The target was the cyanophage baseplate Pam3 plug gp18 domain-containing protein from Bacillales.

Target sequence: MTEEYIDIDKNEIPYSFEIELAGEVFEFEVNYNQAHDFFTLDLFKNGGALVVGEKLILNRPLFRNRIDIQLPKVQIIPLDRANSATRITYENLNETVFLYVGEPDE

Starting nanobody, numbered sequentially along the chain: QVQLQESGGGLVQPGGSLRLSCAASGYTISDYPMNWVRQAPGEGREWVSGIGSPGNQKYYADSVKGRFTIARDNVKNTLYLLMDSLKSDDTAVYYCARAERSSRNLDEFDYWGQGTQVTVSS

Co-folded model of the target and the binder:
């Protein structure tokens, strides 16, 4: 498992970016719900939405319950390696909590 | 010392293509987010595109999506902007810039090149 992570610029939300994951190109759109202090991701491929409104939850892999062959063939999981956070907040995302990317058998 | 030098600008007809280059020295280009910014005559600077570190996240302004491609060659330590389907609105001086973190905010950019002129006219 690599220690690579997806870089989120929370000061620019909402925004989108292209990302190459396991040799395939995807587009993510990042949103933040200020009223309830949580982030979501929308996932696109070839201009089509694959996932809308995936909530970032600490220690929970993204797309966990989805069976779609078009999904990224990597594990994406928000983690706090210092084990100090109890949830993802605006303050800790991309500061101490990161969206780590690893191989699917991790 | 960090230095950035743009090249590849010129005069091109609408619908044409150009490839801009930004040669970096004094650091390893893959260690930092890199950006392209343009300034049209009489206008402020406009962020155009960015590439993250180590380089698998790419960002585009809505005005250039689908027409421009940002790329990085780590062997040559060089950033590129591949511009297709050029329009007169793309006429500007194009700068490359380095940032400590991915951002569209020009205040976050710590090193800038001197710019290369792109002119799109018939």
């Amino acid at each position: 498992m690599t220690e690579e992570y997806i870089d989120i610029d929370k000061n620019e939300i909402p925004y989108s970016f292209e990302i190459e994951l396991a040799g395939e190109v995807f587009e993510f759109e990042v949103n933040y719900n200020q009223a309830h202090d949580f982030f979501t991701l929308d996932l696109f491929k070839n201009g089509g939405a694959l996932v809308v409104g995936e909530k970032l939850i600490l220690n929970r892999p993204l797309f966990r319950n989805r069976i779609d062959i078009q999904l990224p063939k990597v594990q994406i999981i928000p983690l706090d390696r210092a084990n100090s956070a109890t949830r993802i907040t605006y303050e800790n995302l991309n500061e101490t909590v990161f969206l780590y990317v690893g191989e699917p058998d991790e | 010392q960090v230095q950035l030098q743009e090249s590849g600008g010129g005069l091109v007809q609408p619908g044409g293509s150009l490839r801009l280059s930004c040669a970096a020295s004094g650091y390893t280009i893959s260690d930092y987010p890199m950006n392209w910014v343009r300034q049209a005559p009489g206008e402020g600077r406009e962020w155009v595109s960015g590439i993250g570190s180590p380089g698998n996240q790419k960002y585009y302004a809505d005005s250039v999506k689908g027409r421009f491609t940002i790329a990085r060659d780590n062997v040559k330590n060089t950033l590129y902007l591949l511009m297709d389907s050029l329009k007169s609105d793309d006429t500007a001086v194009y700068y490359c810039a380095r940032a400590e973190r991915s951002s569209r905010n020009l205040d976050e950019f710590d090193y800038w090149g001197q710019g290369t002129q792109v002119t799109v006219s018939s």

All structures and outcomes here were computed, so every statement about binding is a prediction rather than a measurement.

## Design 1: S103G and R104Y

Swapping S103G and R104Y together in the binder's CDR3 gave a design that scored below the start. Binder S103 had only grazed target D9 and E12, while binder R104 had rested against target E12. The variant could not be placed on the target with confidence. Losing a positive charge beside acidic residues may have hurt, as may glycine's extra flexibility, but the two effects were not separated.

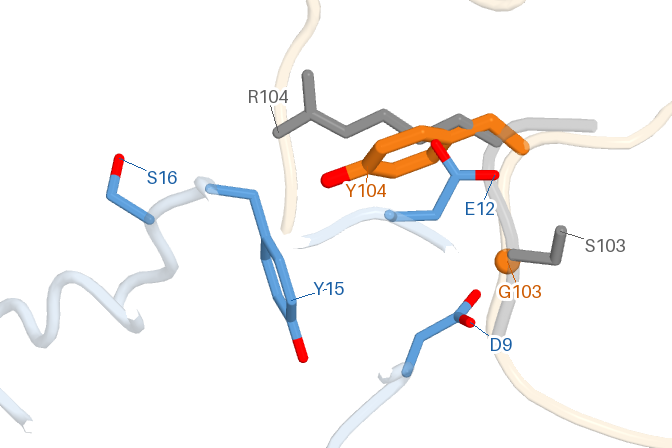
Binder swaps S103G and R104Y near target D9, E12, Y15 and S16, with old side chains in gray, new ones in orange and target residues in blue. Dashes in these pictures mark polar contacts in a single prediction; the text follows the consensus of the predictions, so the two can differ.

## Design 2: S103D

S103D alone also scored below the start. The serine had lain at the edge of the interface, brushing target D9 and E12, and no reliable pose emerged with aspartate in its place. Repulsion between the added carboxylate and those acidic side chains was a plausible cause.

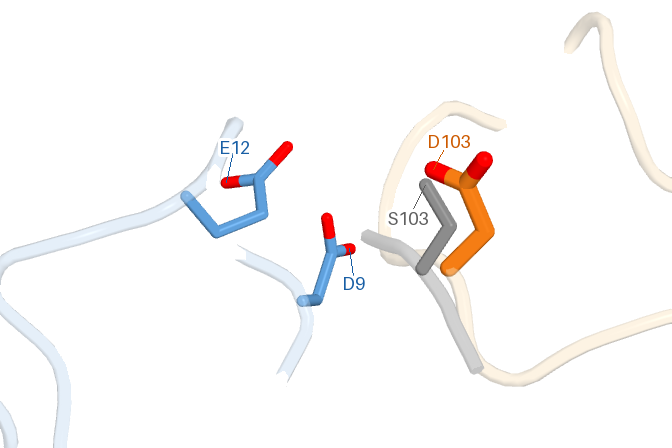
Binder swap S103D beside target D9 and E12.

## Design 3: N56I and S102V

With N56I in CDR2 and S102V in CDR3, the design scored below the start. Binder N56 had made a backbone-to-backbone hydrogen bond with target E20, and binder S102 had hydrogen-bonded to target D7. The new complex was too uncertain to show contacts. Both swaps put branched, nonpolar side chains near acidic groups, and either could have been responsible.

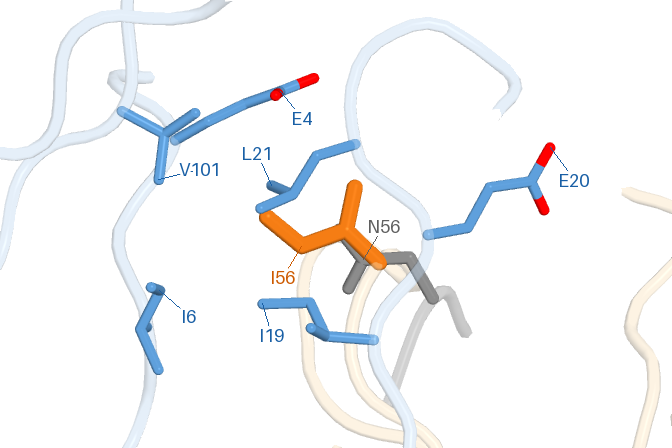
Binder swap N56I with target E4, I6, I19, E20, L21 and V101.

## Design 4: N56L

The single swap N56L scored below the start, which remained the running best. Leucine could in principle have kept the backbone hydrogen bond to target E20, yet the variant had no dependable placement. The old contact therefore did not explain the result, although asparagine's polarity or its tolerance of tight turns may have mattered.

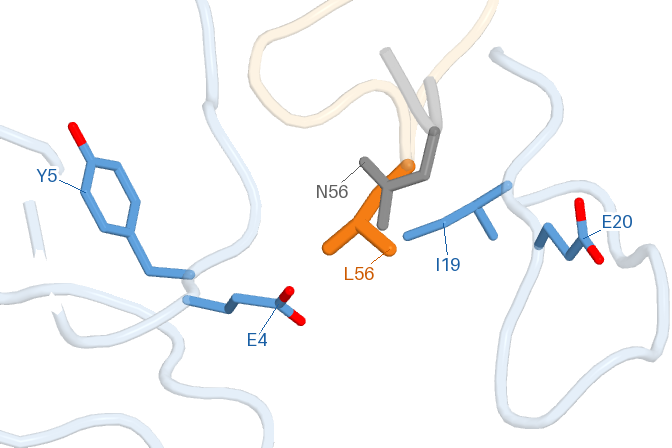
Binder swap N56L with target E4, Y5, I19 and E20.

## Design 5: G55Y

G55Y in CDR2 scored above the start and became the running best. Glycine had made no lasting contact with the target. Tyrosine packed against target Y5, I6, I19, L21 and V101, hydrogen-bonded to target E4, and paired its backbone with that of target E20. The gain probably came from covering this hydrophobic patch with a ring whose hydroxyl also suited the polar rim.

Nearby contacts shifted as well. Binder N56 traded its backbone pairing with target E20 for a different hydrogen bond to the same residue, binder P54 came to rest on target E4, and binder S102 gained a backbone hydrogen bond to target D7. Binder Q57 stopped packing against target I6 and D7.

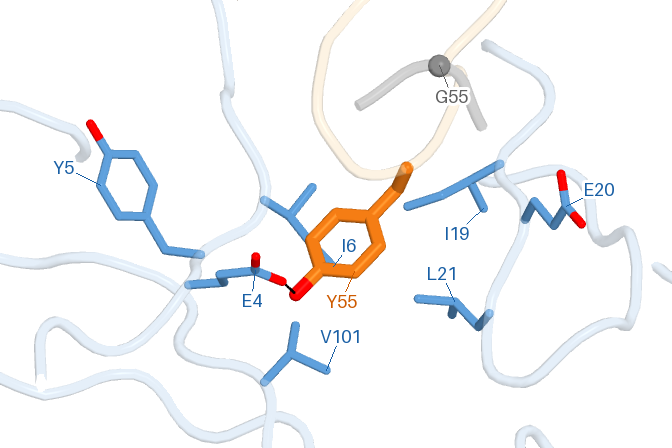
Binder swap G55Y, with the old binder laid onto the new pose, among target E4, Y5, I6, I19, E20, L21 and V101.

## Design 6: R104Y

Added to G55Y, the swap R104Y scored far below the running best. The arginine had lain against target E12 and formed a salt bridge with it, whereas the tyrosine variant found no convincing position. Tyrosine offered bulk but no charge, which suggested that the ion pair mattered here. Unlike design 1, this comparison isolated the cost of the swap.

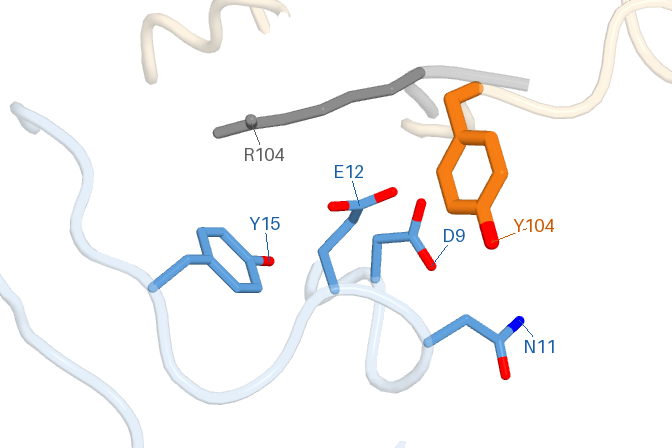
Binder swap R104Y near target D9, N11, E12 and Y15.

## Design 7: N56D and S103D

The pair N56D and S103D scored far below the running best. Binder N56 had hydrogen-bonded to target E20, and binder S103 had lightly touched target D9. No trustworthy complex was predicted after the swaps. Each put a negative charge next to an acidic target residue, making repulsion a likely reason. S103D had already been unfavorable alone, but the share due to N56D remained unknown.

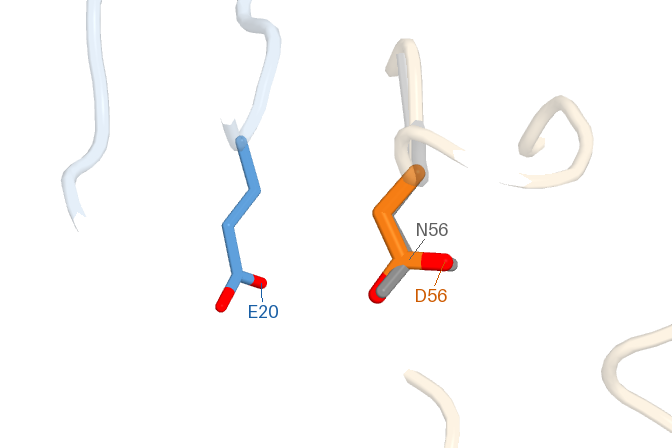
Binder swap N56D beside target E20.

## Design 8: R101Y

R101Y in CDR3 scored below the running best. Arginine had made only glancing contact with target D7, N94 and E95, and tyrosine kept just the faint touch on D7. With so little packing at stake, the decline may have reflected lost electrostatic attraction, which can act without close contact.

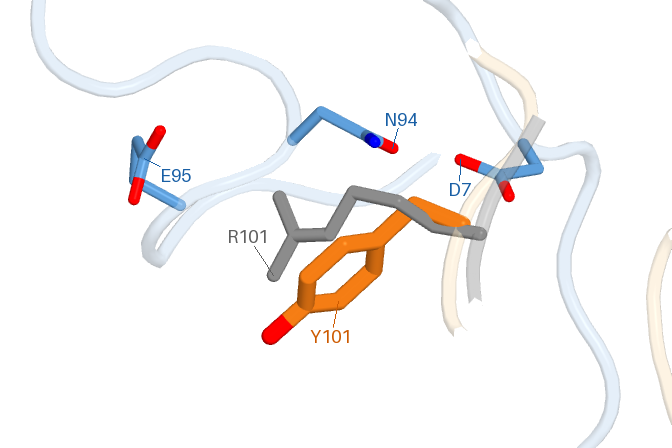
Binder swap R101Y with target D7, N94 and E95.

## Design 9: Q57D

The design carrying Q57D in CDR2 scored far below the running best. Glutamine had hydrogen-bonded to the backbone of target D7 while lying against target F17 and I19. With aspartate, the binder's placement became uncertain. A shorter, charged side chain with no amide to donate a hydrogen bond was probably a poor match for both that backbone and its hydrophobic neighbors.

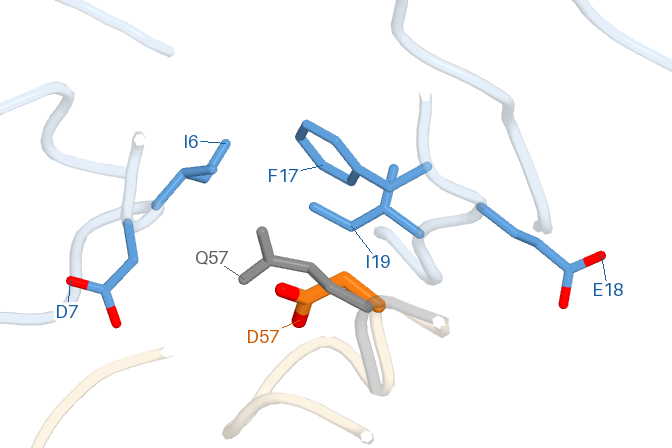
Binder swap Q57D among target I6, D7, F17, E18 and I19.

## Design 10: P54I

P54I in CDR2 scored far below the running best. Proline had leaned on target E4, and the isoleucine variant gave no pose firm enough to interpret. That modest contact did not account for so large a drop. One possibility was that a branched, nonpolar side chain fitted poorly beside the target's acidic N-terminal stretch.

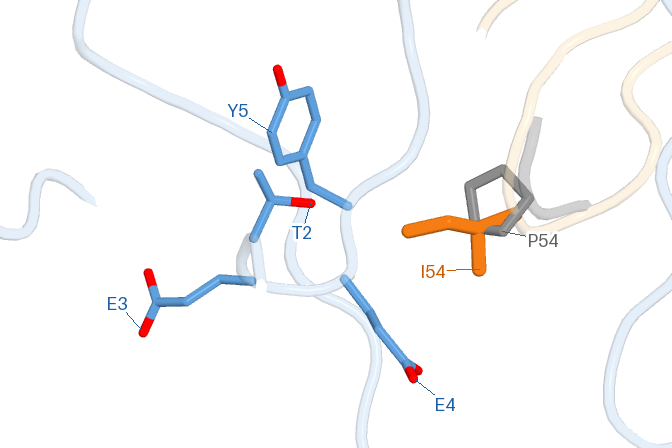
Binder swap P54I near target T2, E3, E4 and Y5.

## Design 11: Y55R

With Y55R, the design scored far below the running best. Tyrosine had covered target Y5, I6, I19, L21 and V101 and made hydrogen bonds to target E4 and the E20 backbone. The arginine variant could not be positioned reliably. Despite the acidic residues nearby, this site appeared to favor an aromatic ring, since glycine had left the patch bare and arginine would have brought a charge onto it.

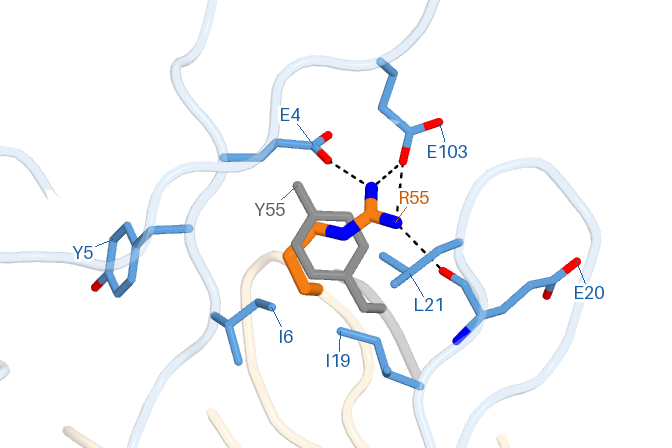
Binder swap Y55R with target E4, Y5, I6, I19, E20, L21 and E103.

## Design 12: N56L alongside Y55

N56L, this time added to G55Y, scored far below the running best. In this background asparagine had hydrogen-bonded to target E20, something a leucine side chain could not do, and the predicted complex was again unreliable. Leucine had now been unfavorable in both backgrounds, consistent with a preference for a small, neutral polar residue at binder position 56.

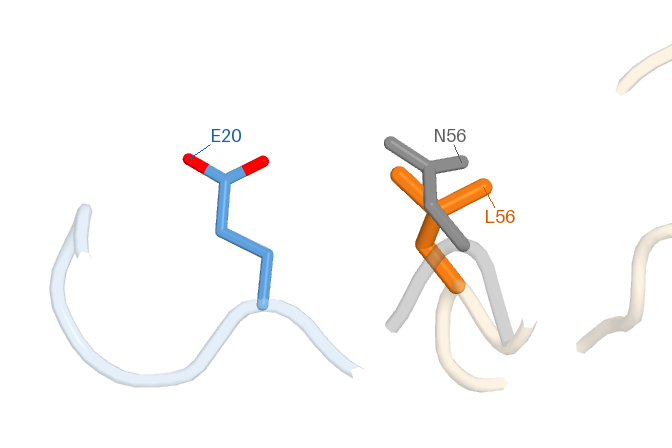
Binder swap N56L beside target E20.

## Design 13: S102K and S103N

Together, S102K and S103N scored below the running best. Binder S102 had made a backbone hydrogen bond to target D7, and binder S103 had skimmed target D9. Neither replacement held a consistent contact, and binder Y55 also lost its packing against target I6. The larger side chains may have displaced this part of CDR3, though neither swap could be singled out.

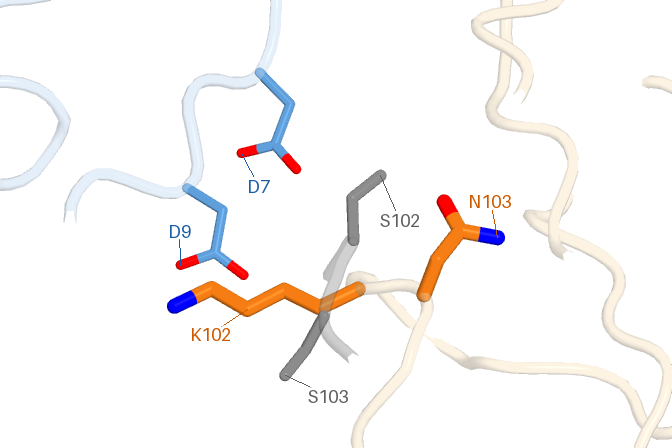
Binder swaps S102K and S103N near target D7 and D9.

## Design 14: S102R

S102R scored far below the running best. In place of serine's backbone hydrogen bond to target D7, arginine formed salt bridges with target D7 and D9 and pressed against D9. Binder K58 also gained packing against target E18. These contacts looked favorable and did not explain the outcome. Along with the valine and lysine designs, the result hinted that binder position 102 preferred a small side chain, even over a complementary charge.

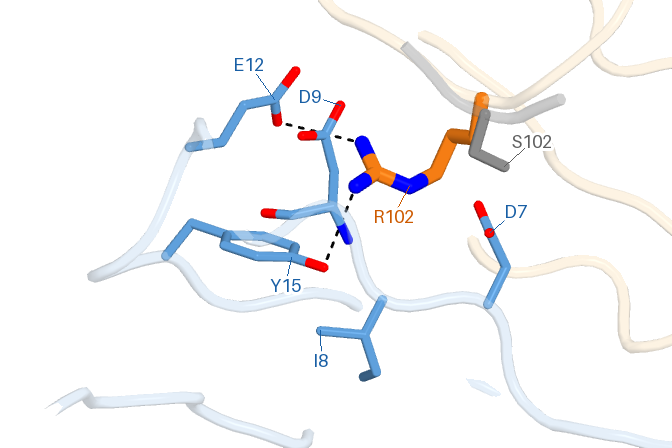
Binder swap S102R with target D7, I8, D9, E12 and Y15.

## Design 15: P54R

P54R scored above the running best and was carried forward with G55Y. Where proline had rested on target E4, arginine lay against target Y5. Further along CDR2, binder Q57 regained its packing against target D7, and binder K58 settled against target E18. Since isoleucine had fared poorly here, removing proline alone was unlikely to be the reason. A long, flexible, positive side chain probably suited this aromatic and acidic stretch of the target.

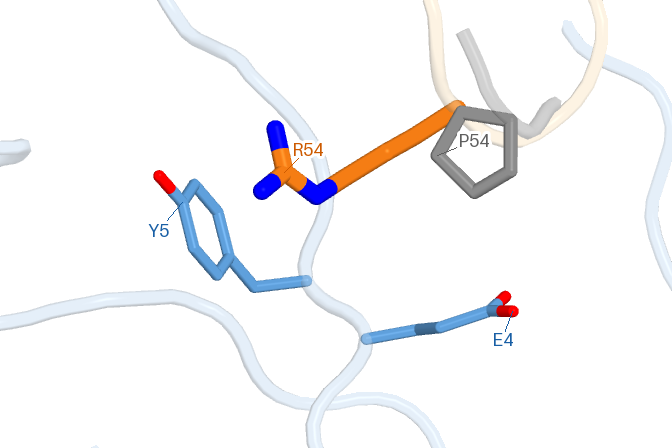
Binder swap P54R beside target E4 and Y5.

## Design 16: Y59T and S103T

Combining Y59T in CDR2 with S103T in CDR3 gave a design that scored above the running best, and both swaps were kept. Binder T59 packed against target Y15 and F17, as tyrosine had, and binder T103 brushed target D9, as serine had. The unchanged partners left the gain unexplained, and neither swap was tested alone. They did show that the predicted contact at binder position 59 needed no aromatic ring.

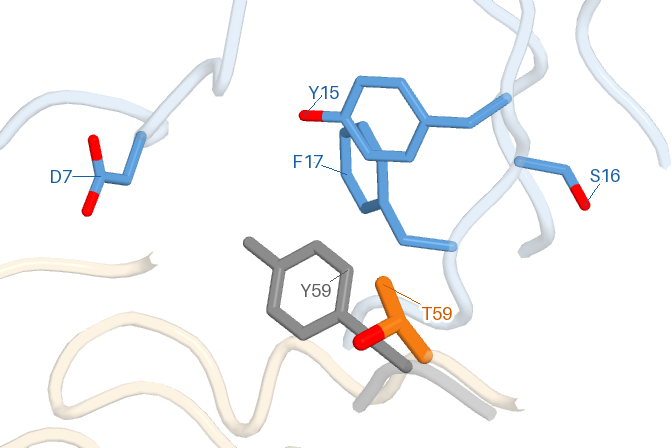
Binder swap Y59T with target D7, Y15, S16 and F17.

## Design 17: T59G

T59G scored far below the running best and was not kept. Threonine had sat against target Y15 and F17, while glycine made no persistent contact. Binder Y55 also lost its packing against target Y5. Binder R54 exchanged its hydrogen bond to target Y5 for one to that residue's backbone and gained a salt bridge with target D7, and binder T103 gained a hydrogen bond to target D9. These polar additions apparently could not make up for the lost packing against the target's aromatic residues.

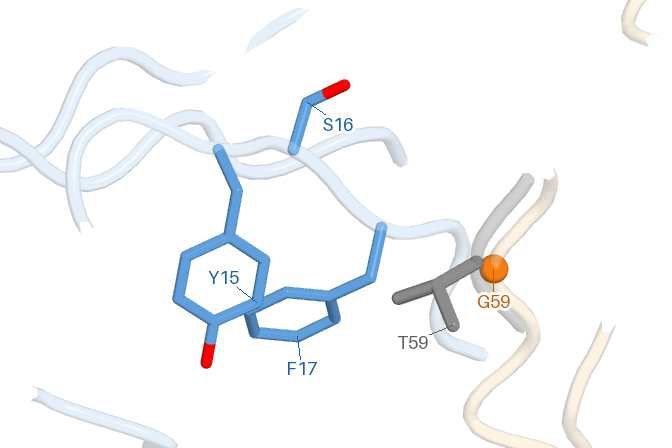
Binder swap T59G beside target Y15, S16 and F17.

## What the predictions favored

Design 16 was the best overall. It carried P54R, G55Y, Y59T and S103T, scored far above the start, and had a confidently predicted interface.

Its sequence: QVQLQESGGGLVQPGGSLRLSCAASGYTISDYPMNWVRQAPGEGREWVSGIGSRYNQKTYADSVKGRFTIARDNVKNTLYLLMDSLKSDDTAVYYCARAERSTRNLDEFDYWGQGTQVTVSS

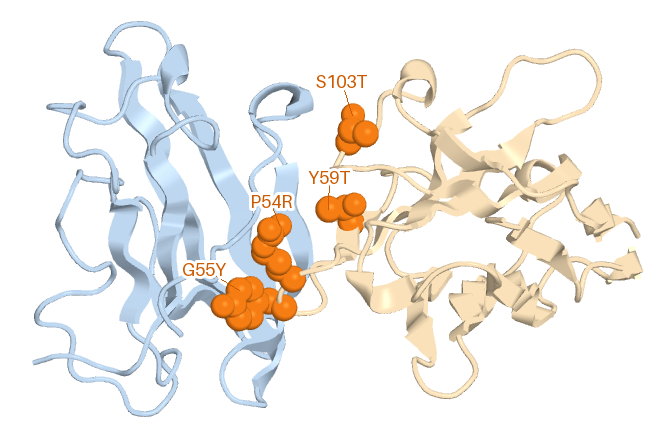
The whole final complex, with the target in pale blue, the binder in pale orange and the side chains that differ from the start as orange spheres.

CDR2 carried most of the modelled interface. The predictions favored tyrosine at binder position 55, where it packed against target E4, Y5, I6, I19, L21 and V101. The backbones of binder Y55 and K58 paired with the target strand at E20 and E18, respectively. At binder position 54 the preference was for arginine, which in the final complex formed a salt bridge with target E4 and both packed against and hydrogen-bonded to target Y5.

Neutral amides suited the next positions, with binder N56 hydrogen-bonding to target E20 and binder Q57 reaching the backbone of target D7 while lying against target F17 and I19. Binder position 59 appeared to need a side chain against target Y15 and F17, and threonine was enough.

CDR3 met acidic parts of the target. The predictions favored keeping binder R101, finally in a salt bridge with target E95, and binder R104, which rested against target E12. Between them, small hydroxyl-bearing residues fared best: serine at 102, hydrogen-bonded to target D7, and serine or threonine at 103, near target D9.

On the binder, the predictions disfavored aspartate at 57 or 103, isoleucine at 54, leucine at 56, arginine at 55, glycine at 55 or 59, and tyrosine at 101 or 104. Positive charge was no general remedy for this acidic surface. It helped at binder position 54, but arginine at 102 scored far below serine despite its modelled salt bridges.